Interviewer: The surface this binder covers is a mostly helical, hydrophobic patch with charged edges, on a DUF772 transposase domain from Eubacteriales.

The target is: MCSLTARERRMLEKSWAKPFAEKIFPLINEENFSVLYSDKASRPNTPVNVIVGGMVLEELMGLTDEEFMDSLLFDIRFQYALHTTSFKEQPVSDRTFSRFRRRCLTYETETGIDLIHDTVKELSGEMAALNFKKLFRYLNSVG

The starting minibinder, 80 residues long, is: MRERFEREAVEQHRRKKGDIPEEEVRRSAREFLDEEEVQRFLERLERSGGEGNEALVRFFERVLPALFLIELRSRARRRR

The two are predicted to dock like this:
Amino acid sequence: MCSLTARERRMLEKSWAKPFAEKIFPLINEENFSVLYSDKASRPNTPVNVIVGGMVLEELMGLTDEEFMDSLLFDIRFQYALHTTSFKEQPVSDRTFSRFRRRCLTYETETGIDLIHDTVKELSGEMAALNFKKLFRYLNSVG
Amino acid sequence: MRERFEREAVEQHRRKKGDIPEEEVRRSAREFLDEEEVQRFLERLERSGGEGNEALVRFFERVLPALFLIELRSRARRRR
């Protein structure tokens, strides 16, 4: 866990990372993807919810997998957004995302189940249930 | 509302230098927008606009196209 000054914490909590960390990332259900990993030895070092959340951030920020990895290493906003507090362990290569995408594709070819689609639909529905008035009050009070 | 979603989706696709034709992005975006969950979310965002919450509303307006593009790119990879 990184120790932050009060100023740094205030700026972080005014950034895009705050609503992502609190209202988007917790909605990602990594158990949707447990079927991809029948053997514990085959699981990625990076938790699956971090991988999926990273894919969302890649789209939002216009990043390649490699650029995302750099951001996750050096930008506390990315670390905060994805609930990653132990960054010294360096959990990923740029191949982590390509391997994950390939597993999802293979699974769909074998079963007809599109895990990415199901997760996107679930997230869309869960976001629609958010209480924006309560969220807005909270975010403004922390600044 | 629907025009803003399509515009944002195309802009996010361009930033990622995606190779999906923009006409396909727009068509797929319209199909995505026909889903009930998506419609409910967009309606809530429109009703939530007001003093002091515009930045949060804008943030969520960007998240939904990002989710759409994750799925769209996944489908495009199947065709490769």

How do they meet?

Designer: The binder's fourth helix lies across the patch, with its third helix alongside and a loop reaching the target's Glu58 and Glu59. All structures and binding outcomes here are computed, not measured. Each variant edits the reference, the leading binder at that point.

Interviewer: How does the variant with Asn53 to Met and Ala55 to Glu compare with the reference?

Designer: It matches it closely in predicted affinity. The loop methionine keeps asparagine's contact with the target's Phe136 and adds Phe132, to no evident benefit. Position 55 has no lasting contact either way.

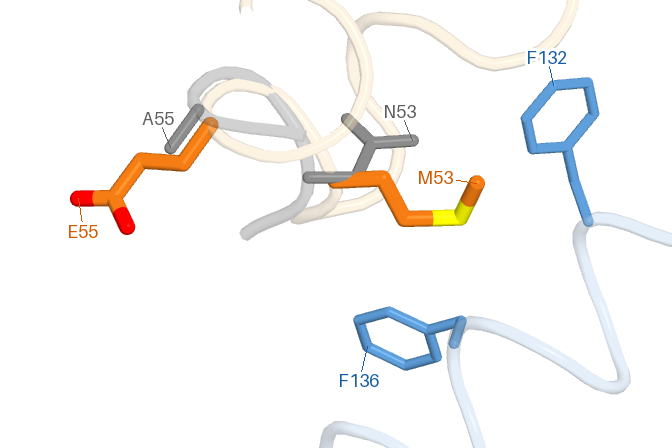
Asn53 to Met and Ala55 to Glu near the target's Phe132 and Phe136, with old side chains gray, new ones orange and target residues blue. Only one of the repeated predictions is pictured each time, with dashes for its possible hydrogen bonds; only those that persist from model to model count as bonds in the text.

Interviewer: Does Arg44 to Lys with Phe60 to Gln show enhanced affinity?

Designer: No, predicted affinity is diminished. Arg44 hydrogen-bonds to the target's backbone at Ala128 and Leu130, while Phe60 nestles among its Ile24, Leu130, Phe132 and Leu135. Neither replacement holds a contact, and the binder shifts. Polar glutamine probably suits that oily pocket poorly.

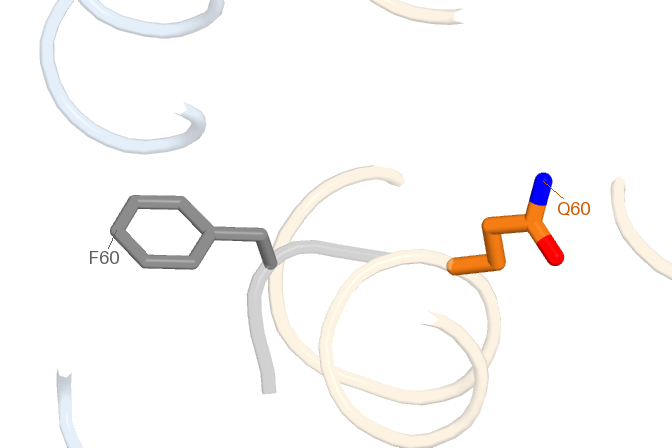
Phe60 to Gln, with the old binder laid onto the new pose and no target residue near enough to draw.

Interviewer: Do Arg15 to Lys and Glu71 to His strengthen binding?

Designer: No, modelled binding gets weaker. Lysine settles closer to the target's Gly62. Histidine, in the fourth helix, still touches the target's His117 but loses glutamate's hydrogen bond to it, which may be the cost.

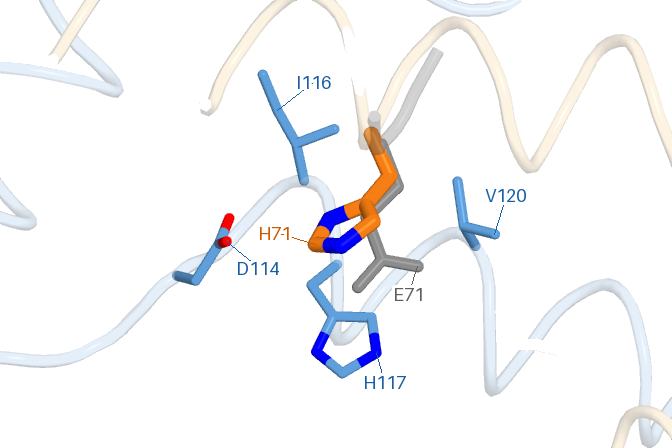
Glu71 to His with the target's Asp114, Ile116, His117 and Val120.

Interviewer: Where do Gln12 to Arg and Arg44 to Glu stand?

Designer: They fall short of the reference in the prediction. Arg12 gains a hydrogen bond to the backbone of the target's Glu59. Glu44 still touches the target's Phe132 but loses arginine's backbone bonds, as a carboxylate cannot donate to carbonyl oxygens.

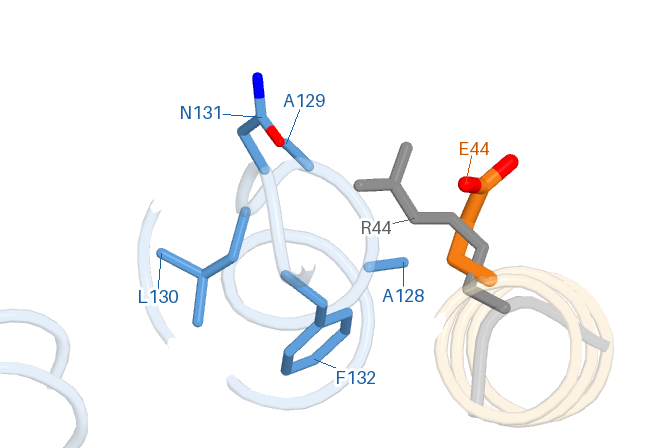
Arg44 to Glu beside the target's Ala128 through Phe132.

Interviewer: Is affinity enhanced by Leu45 to Phe with Glu51 to Leu?

Designer: No, it is computed to drop. Leu45, in the third helix, rests against the target's Phe132, and the bulkier ring loses that contact, perhaps through poor fit. Loop position 51 engages nothing consistently before or after.

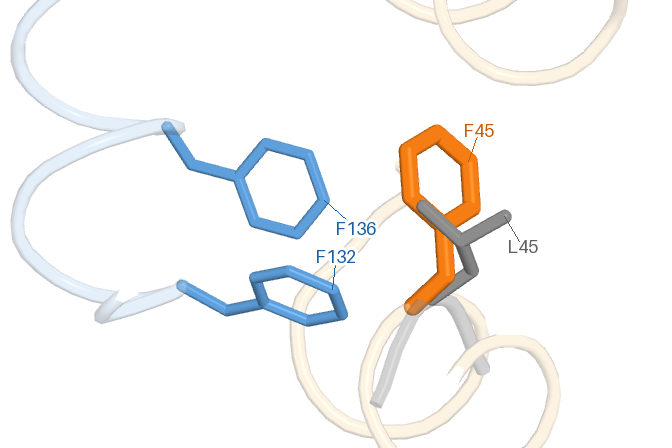
Leu45 to Phe near the target's Phe132 and Phe136.

Interviewer: Do Lys16 to Met and Leu64 to Thr tighten binding?

Designer: No, predicted binding is far weaker, with no reliable placement. In the reference, Lys16 forms a salt bridge with the target's Glu58 and a hydrogen bond to its Leu63 backbone. Methionine's side chain can supply neither. Leu64 only grazes the target, but its edit could matter too.

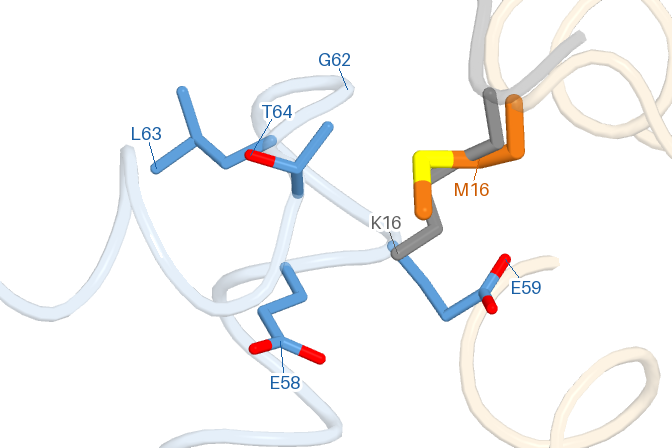
Lys16 to Met with the target's Glu58, Glu59, Gly62, Leu63 and Thr64.

Interviewer: How does a variant with Lys16 to Leu, Gly52 to Ser, Asn53 to Asp and Ile70 to Thr compare?

Designer: It falls far short in the prediction, and its position is uncertain. Besides two changes in the loop near the target's Phe136, it removes the charge at 16 and shrinks the hydrophobic side chain covering the target's Met55 and Val56. The blame cannot be divided.

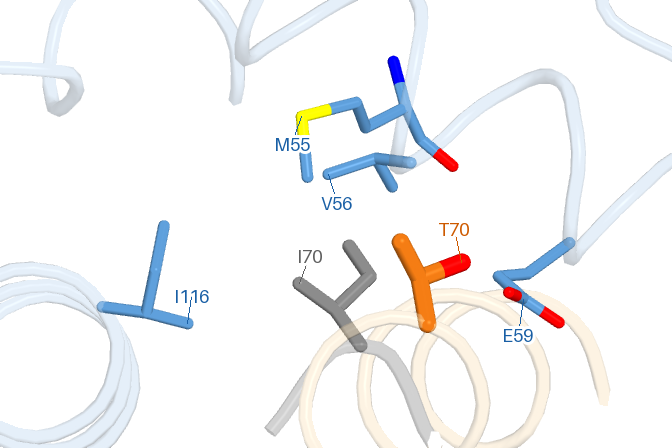
Ile70 to Thr, laid onto the earlier pose, with the target's Met55, Val56, Glu59 and Ile116.

Interviewer: Do Gln12 to His, Phe41 to Thr, Phe59 to Leu and Arg62 to Ala enhance affinity?

Designer: No, modelled affinity is greatly diminished. His12 and Thr41 gain hydrogen bonds to the target's backbone, but position 41 loses the target's Phe132, position 59 its Trp16 and Ile24, and position 62 a bond to its Leu60 backbone. Lys16's salt bridge also goes. The new bonds apparently cannot compensate.

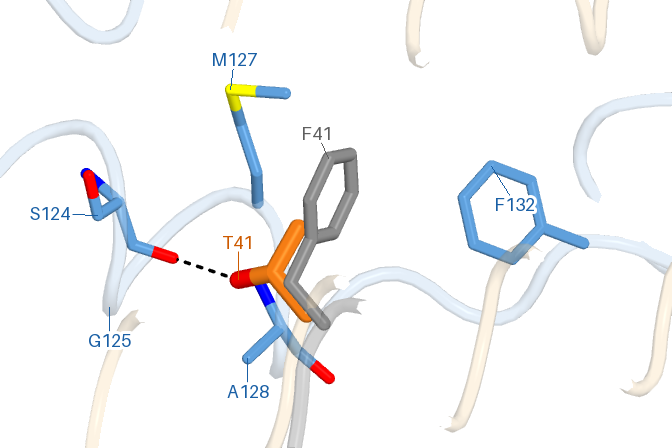
Phe41 to Thr with the target's Ser124, Gly125, Met127, Ala128 and Phe132.

Interviewer: Is binding strengthened by Lys16 to Leu, Arg44 to Glu, Gly52 to Ser and Leu67 to Ala?

Designer: No, it is expected to weaken greatly, and no dependable pose emerges. The hydrogen-bond donors at 16 and 44 both go, and alanine is probably too small to replace leucine against the target's Val120, Leu123 and Met127.

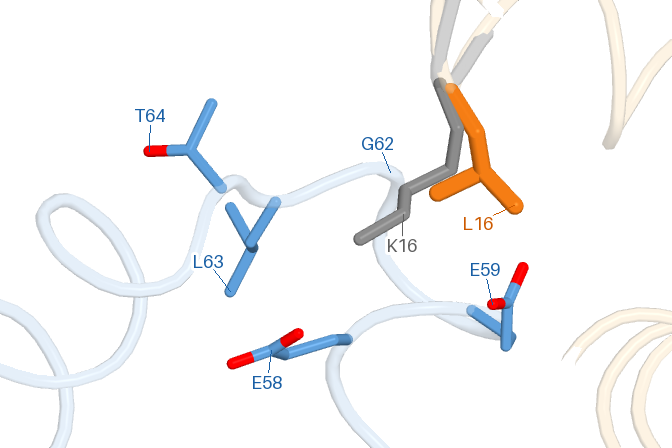
Lys16 to Leu, laid onto the earlier pose, near the target's Glu58, Glu59 and Leu63.

Interviewer: How do Phe41 to Gln, Arg44 to Ser, Phe60 to Tyr and Leu67 to Asp fare together?

Designer: Far below the reference in predicted affinity, without a trustworthy arrangement. All four original residues touch the target's largely hydrophobic stretch from Val120 to Leu135. Burying polar groups there, especially charged aspartate, is probably costly.

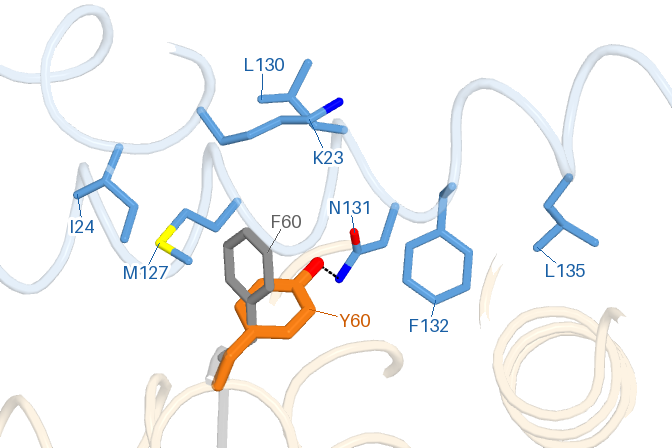
Phe60 to Tyr with target residues including Ile24, Met127, Phe132 and Leu135.

Interviewer: Does Arg62 to Asn with Ala66 to Asn raise affinity?

Designer: No, computed affinity drops sharply, and the binder sits differently. Asn66 takes over Arg62's hydrogen bond to the target's Leu60 backbone. Alanine lies close against the target's Glu59 and Leu60, so a larger side chain may crowd that spot.

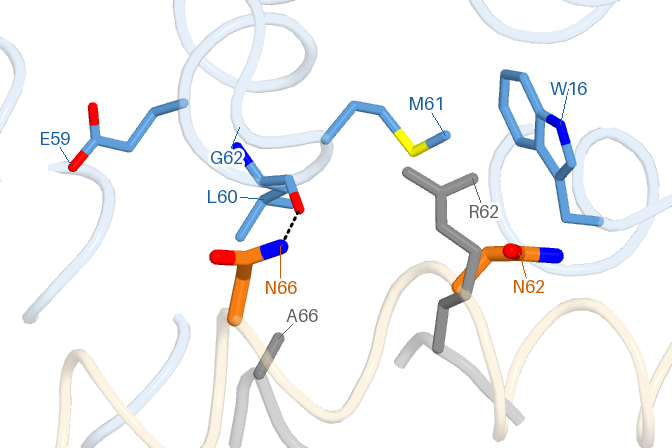
Arg62 to Asn and Ala66 to Asn, with the old binder laid onto the new pose, near the target's Trp16, Glu59 and Leu60.

Interviewer: Do Gln12 to Lys, Lys16 to Leu, Asn53 to Phe and Ile70 to Lys strengthen binding?

Designer: No, predicted binding gets much weaker, and the placement is unresolved. Position 16 again loses its charge, while lysine brings one to the target's nonpolar Met55 and Val56. Either could hurt, and the other edits cannot be judged separately.

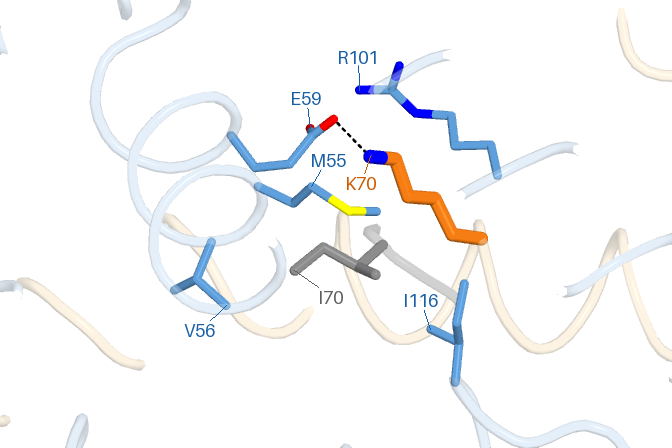
Ile70 to Lys with the target's Met55, Val56, Glu59, Arg101 and Ile116.

Interviewer: How does the variant with Gln12 to Glu, Glu35 to Arg, Glu51 to Asp and Gly52 to Ser compare?

Designer: It is about level with the reference in the prediction. These positions brush the target at most, which may explain their tolerance, even with Glu12 near the target's similarly negative Glu59.

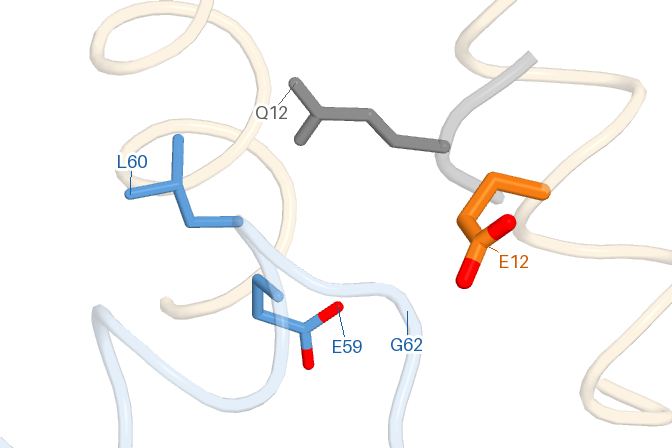
Gln12 to Glu near the target's Glu59, Leu60 and Gly62.

Interviewer: Is affinity enhanced by Lys16 to Ile, Glu37 to Asp, Arg44 to Phe and Ser74 to Asn?

Designer: No, modelled affinity is diminished. Ile16 still touches the target's Glu59 and Gly62, and Phe44 meets its Asn131, but both lose their polar bonds. The shorter Asp37 loses the target's Ser124, while Asn74 keeps serine's contact with its Ile116.

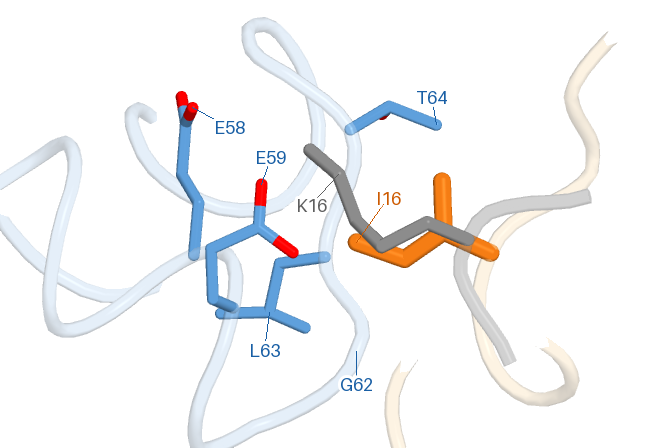
Lys16 to Ile with the target's Glu58, Glu59, Gly62, Leu63 and Thr64.

Interviewer: Do Arg77 to Glu and Arg78 to Tyr make binding stronger?

Designer: No, it is predicted to weaken. Glu77 removes a positive charge beside the target's Arg101 but hardly reaches that residue. Tyr78 keeps contact with the target's Leu105 while giving up salt bridges to its Glu108 and Asp114, plausibly the greater effect.

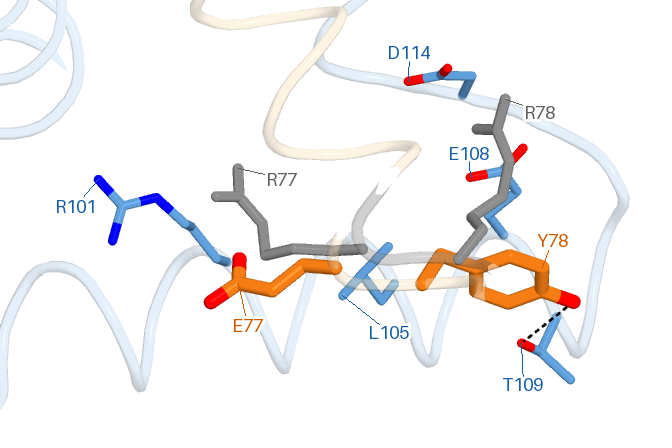
Arg77 to Glu and Arg78 to Tyr near the target's Arg101, Leu105, Glu108 and Asp114.

Interviewer: Where does Val63 to Ile with Ser74 to Gln stand?

Designer: It outperforms the reference in the prediction and replaces it, so both edits carry forward. Isoleucine meets the same target residues as valine, Ile24, Leu60 and Met127, perhaps filling the space better. The longer glutamine adds contact with the target's Leu105 and a hydrogen bond to its Arg101 backbone. Either edit could be responsible.

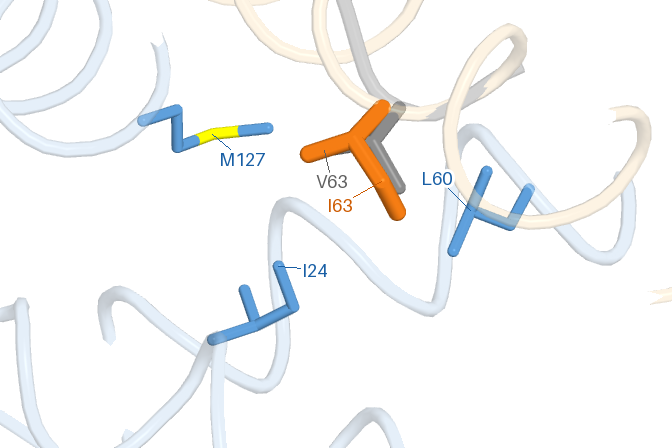
Val63 to Ile among the target's Ile24, Leu60 and Met127.

Interviewer: Do Asn53 to Met and Glu71 to Asp enhance affinity?

Designer: No, computed affinity is greatly diminished. Met53 trades a hydrogen bond to the target's Asn140 for contact with its Phe132 and Lys133. Asp71 keeps the bond to the target's His117, while Lys16 loses its backbone bond. Met53 is tolerated in an earlier variant, so suspicion leans toward Asp71, but the contacts do not explain so large a drop.

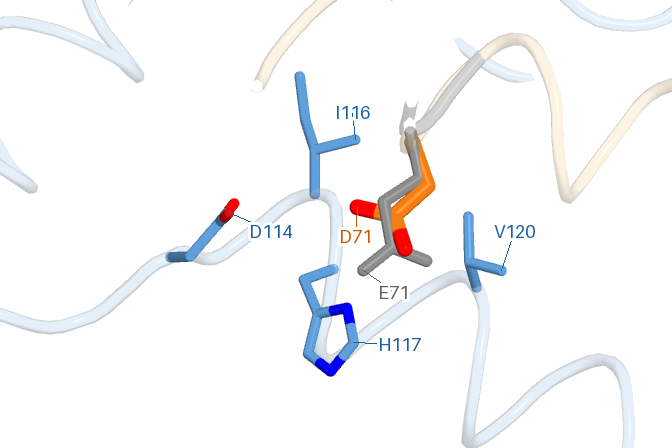
Glu71 to Asp with the target's Asp114, Ile116, His117 and Val120.

Interviewer: Is binding strengthened by Lys16 to Arg, Glu36 to Pro, Phe41 to Leu and Phe60 to Leu?

Designer: Yes, predicted binding strengthens, and all four edits are kept. Arg16 preserves salt bridges to the target's Glu58 and Glu59 and the bond to its Leu63 backbone, and lies more closely along Glu58. Leu41 retains the target's Met127 and Ala128. Leu60 covers less than phenylalanine, meeting the target's Met127 and Phe132, but stays hydrophobic. Pro36 makes no persistent contact. No edit can be credited alone.

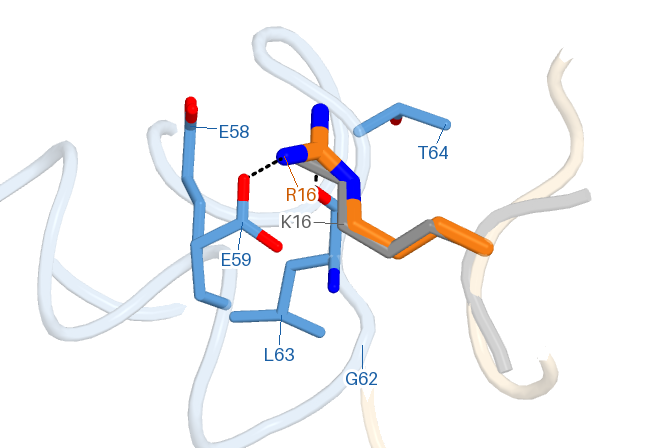
Lys16 to Arg with the target's Glu58, Glu59, Gly62, Leu63 and Thr64.

Interviewer: Which design is best overall?

Designer: That last variant, which also carries Ile63 and Gln74. It is predicted to bind far better than the start, with a confidently modelled interface.

Its sequence is: MRERFEREAVEQHRRRKGDIPEEEVRRSAREFLDEPEVQRLLERLERSGGEGNEALVRFLERILPALFLIELRQRARRRR

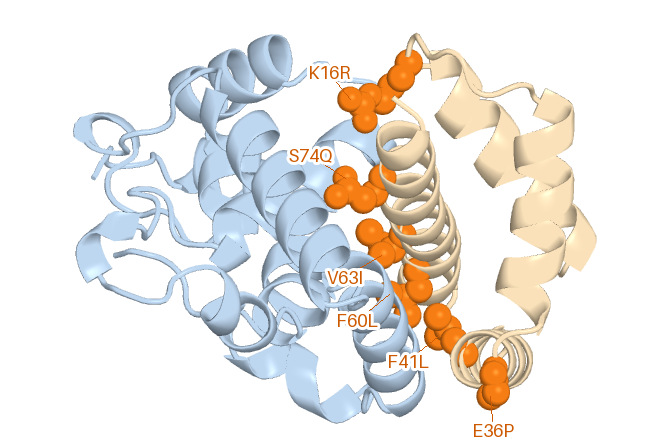
The final complex, with the target pale blue, the binder pale orange and side chains that differ from the start as orange spheres.

Interviewer: What does this target want from a binder?

Designer: The predictions favor a hydrophobic center: binder Phe59, Ile63, Leu67 and Ile70 over the target's Phe20, Ile24, Val56 and Leu123, with Leu41, Leu45 and Leu60 around its Met127 and Phe132. Leucine can serve at 41 and 60, and position 66 seems best left small.

At the rim, they favor a positive side chain at 16 for the target's Glu58 and Glu59, arginine at 44 for its backbone, glutamate at 71 for its His117, glutamine at 74 for its Arg101 backbone, and arginine at 78 for its Glu108 and Asp114.

Since edits come in groups, these preferences are inferences. Still, the predictions argue against polar or charged groups in the center, extra bulk at 45, and removing the long, positive side chains at 16, 44 and 78.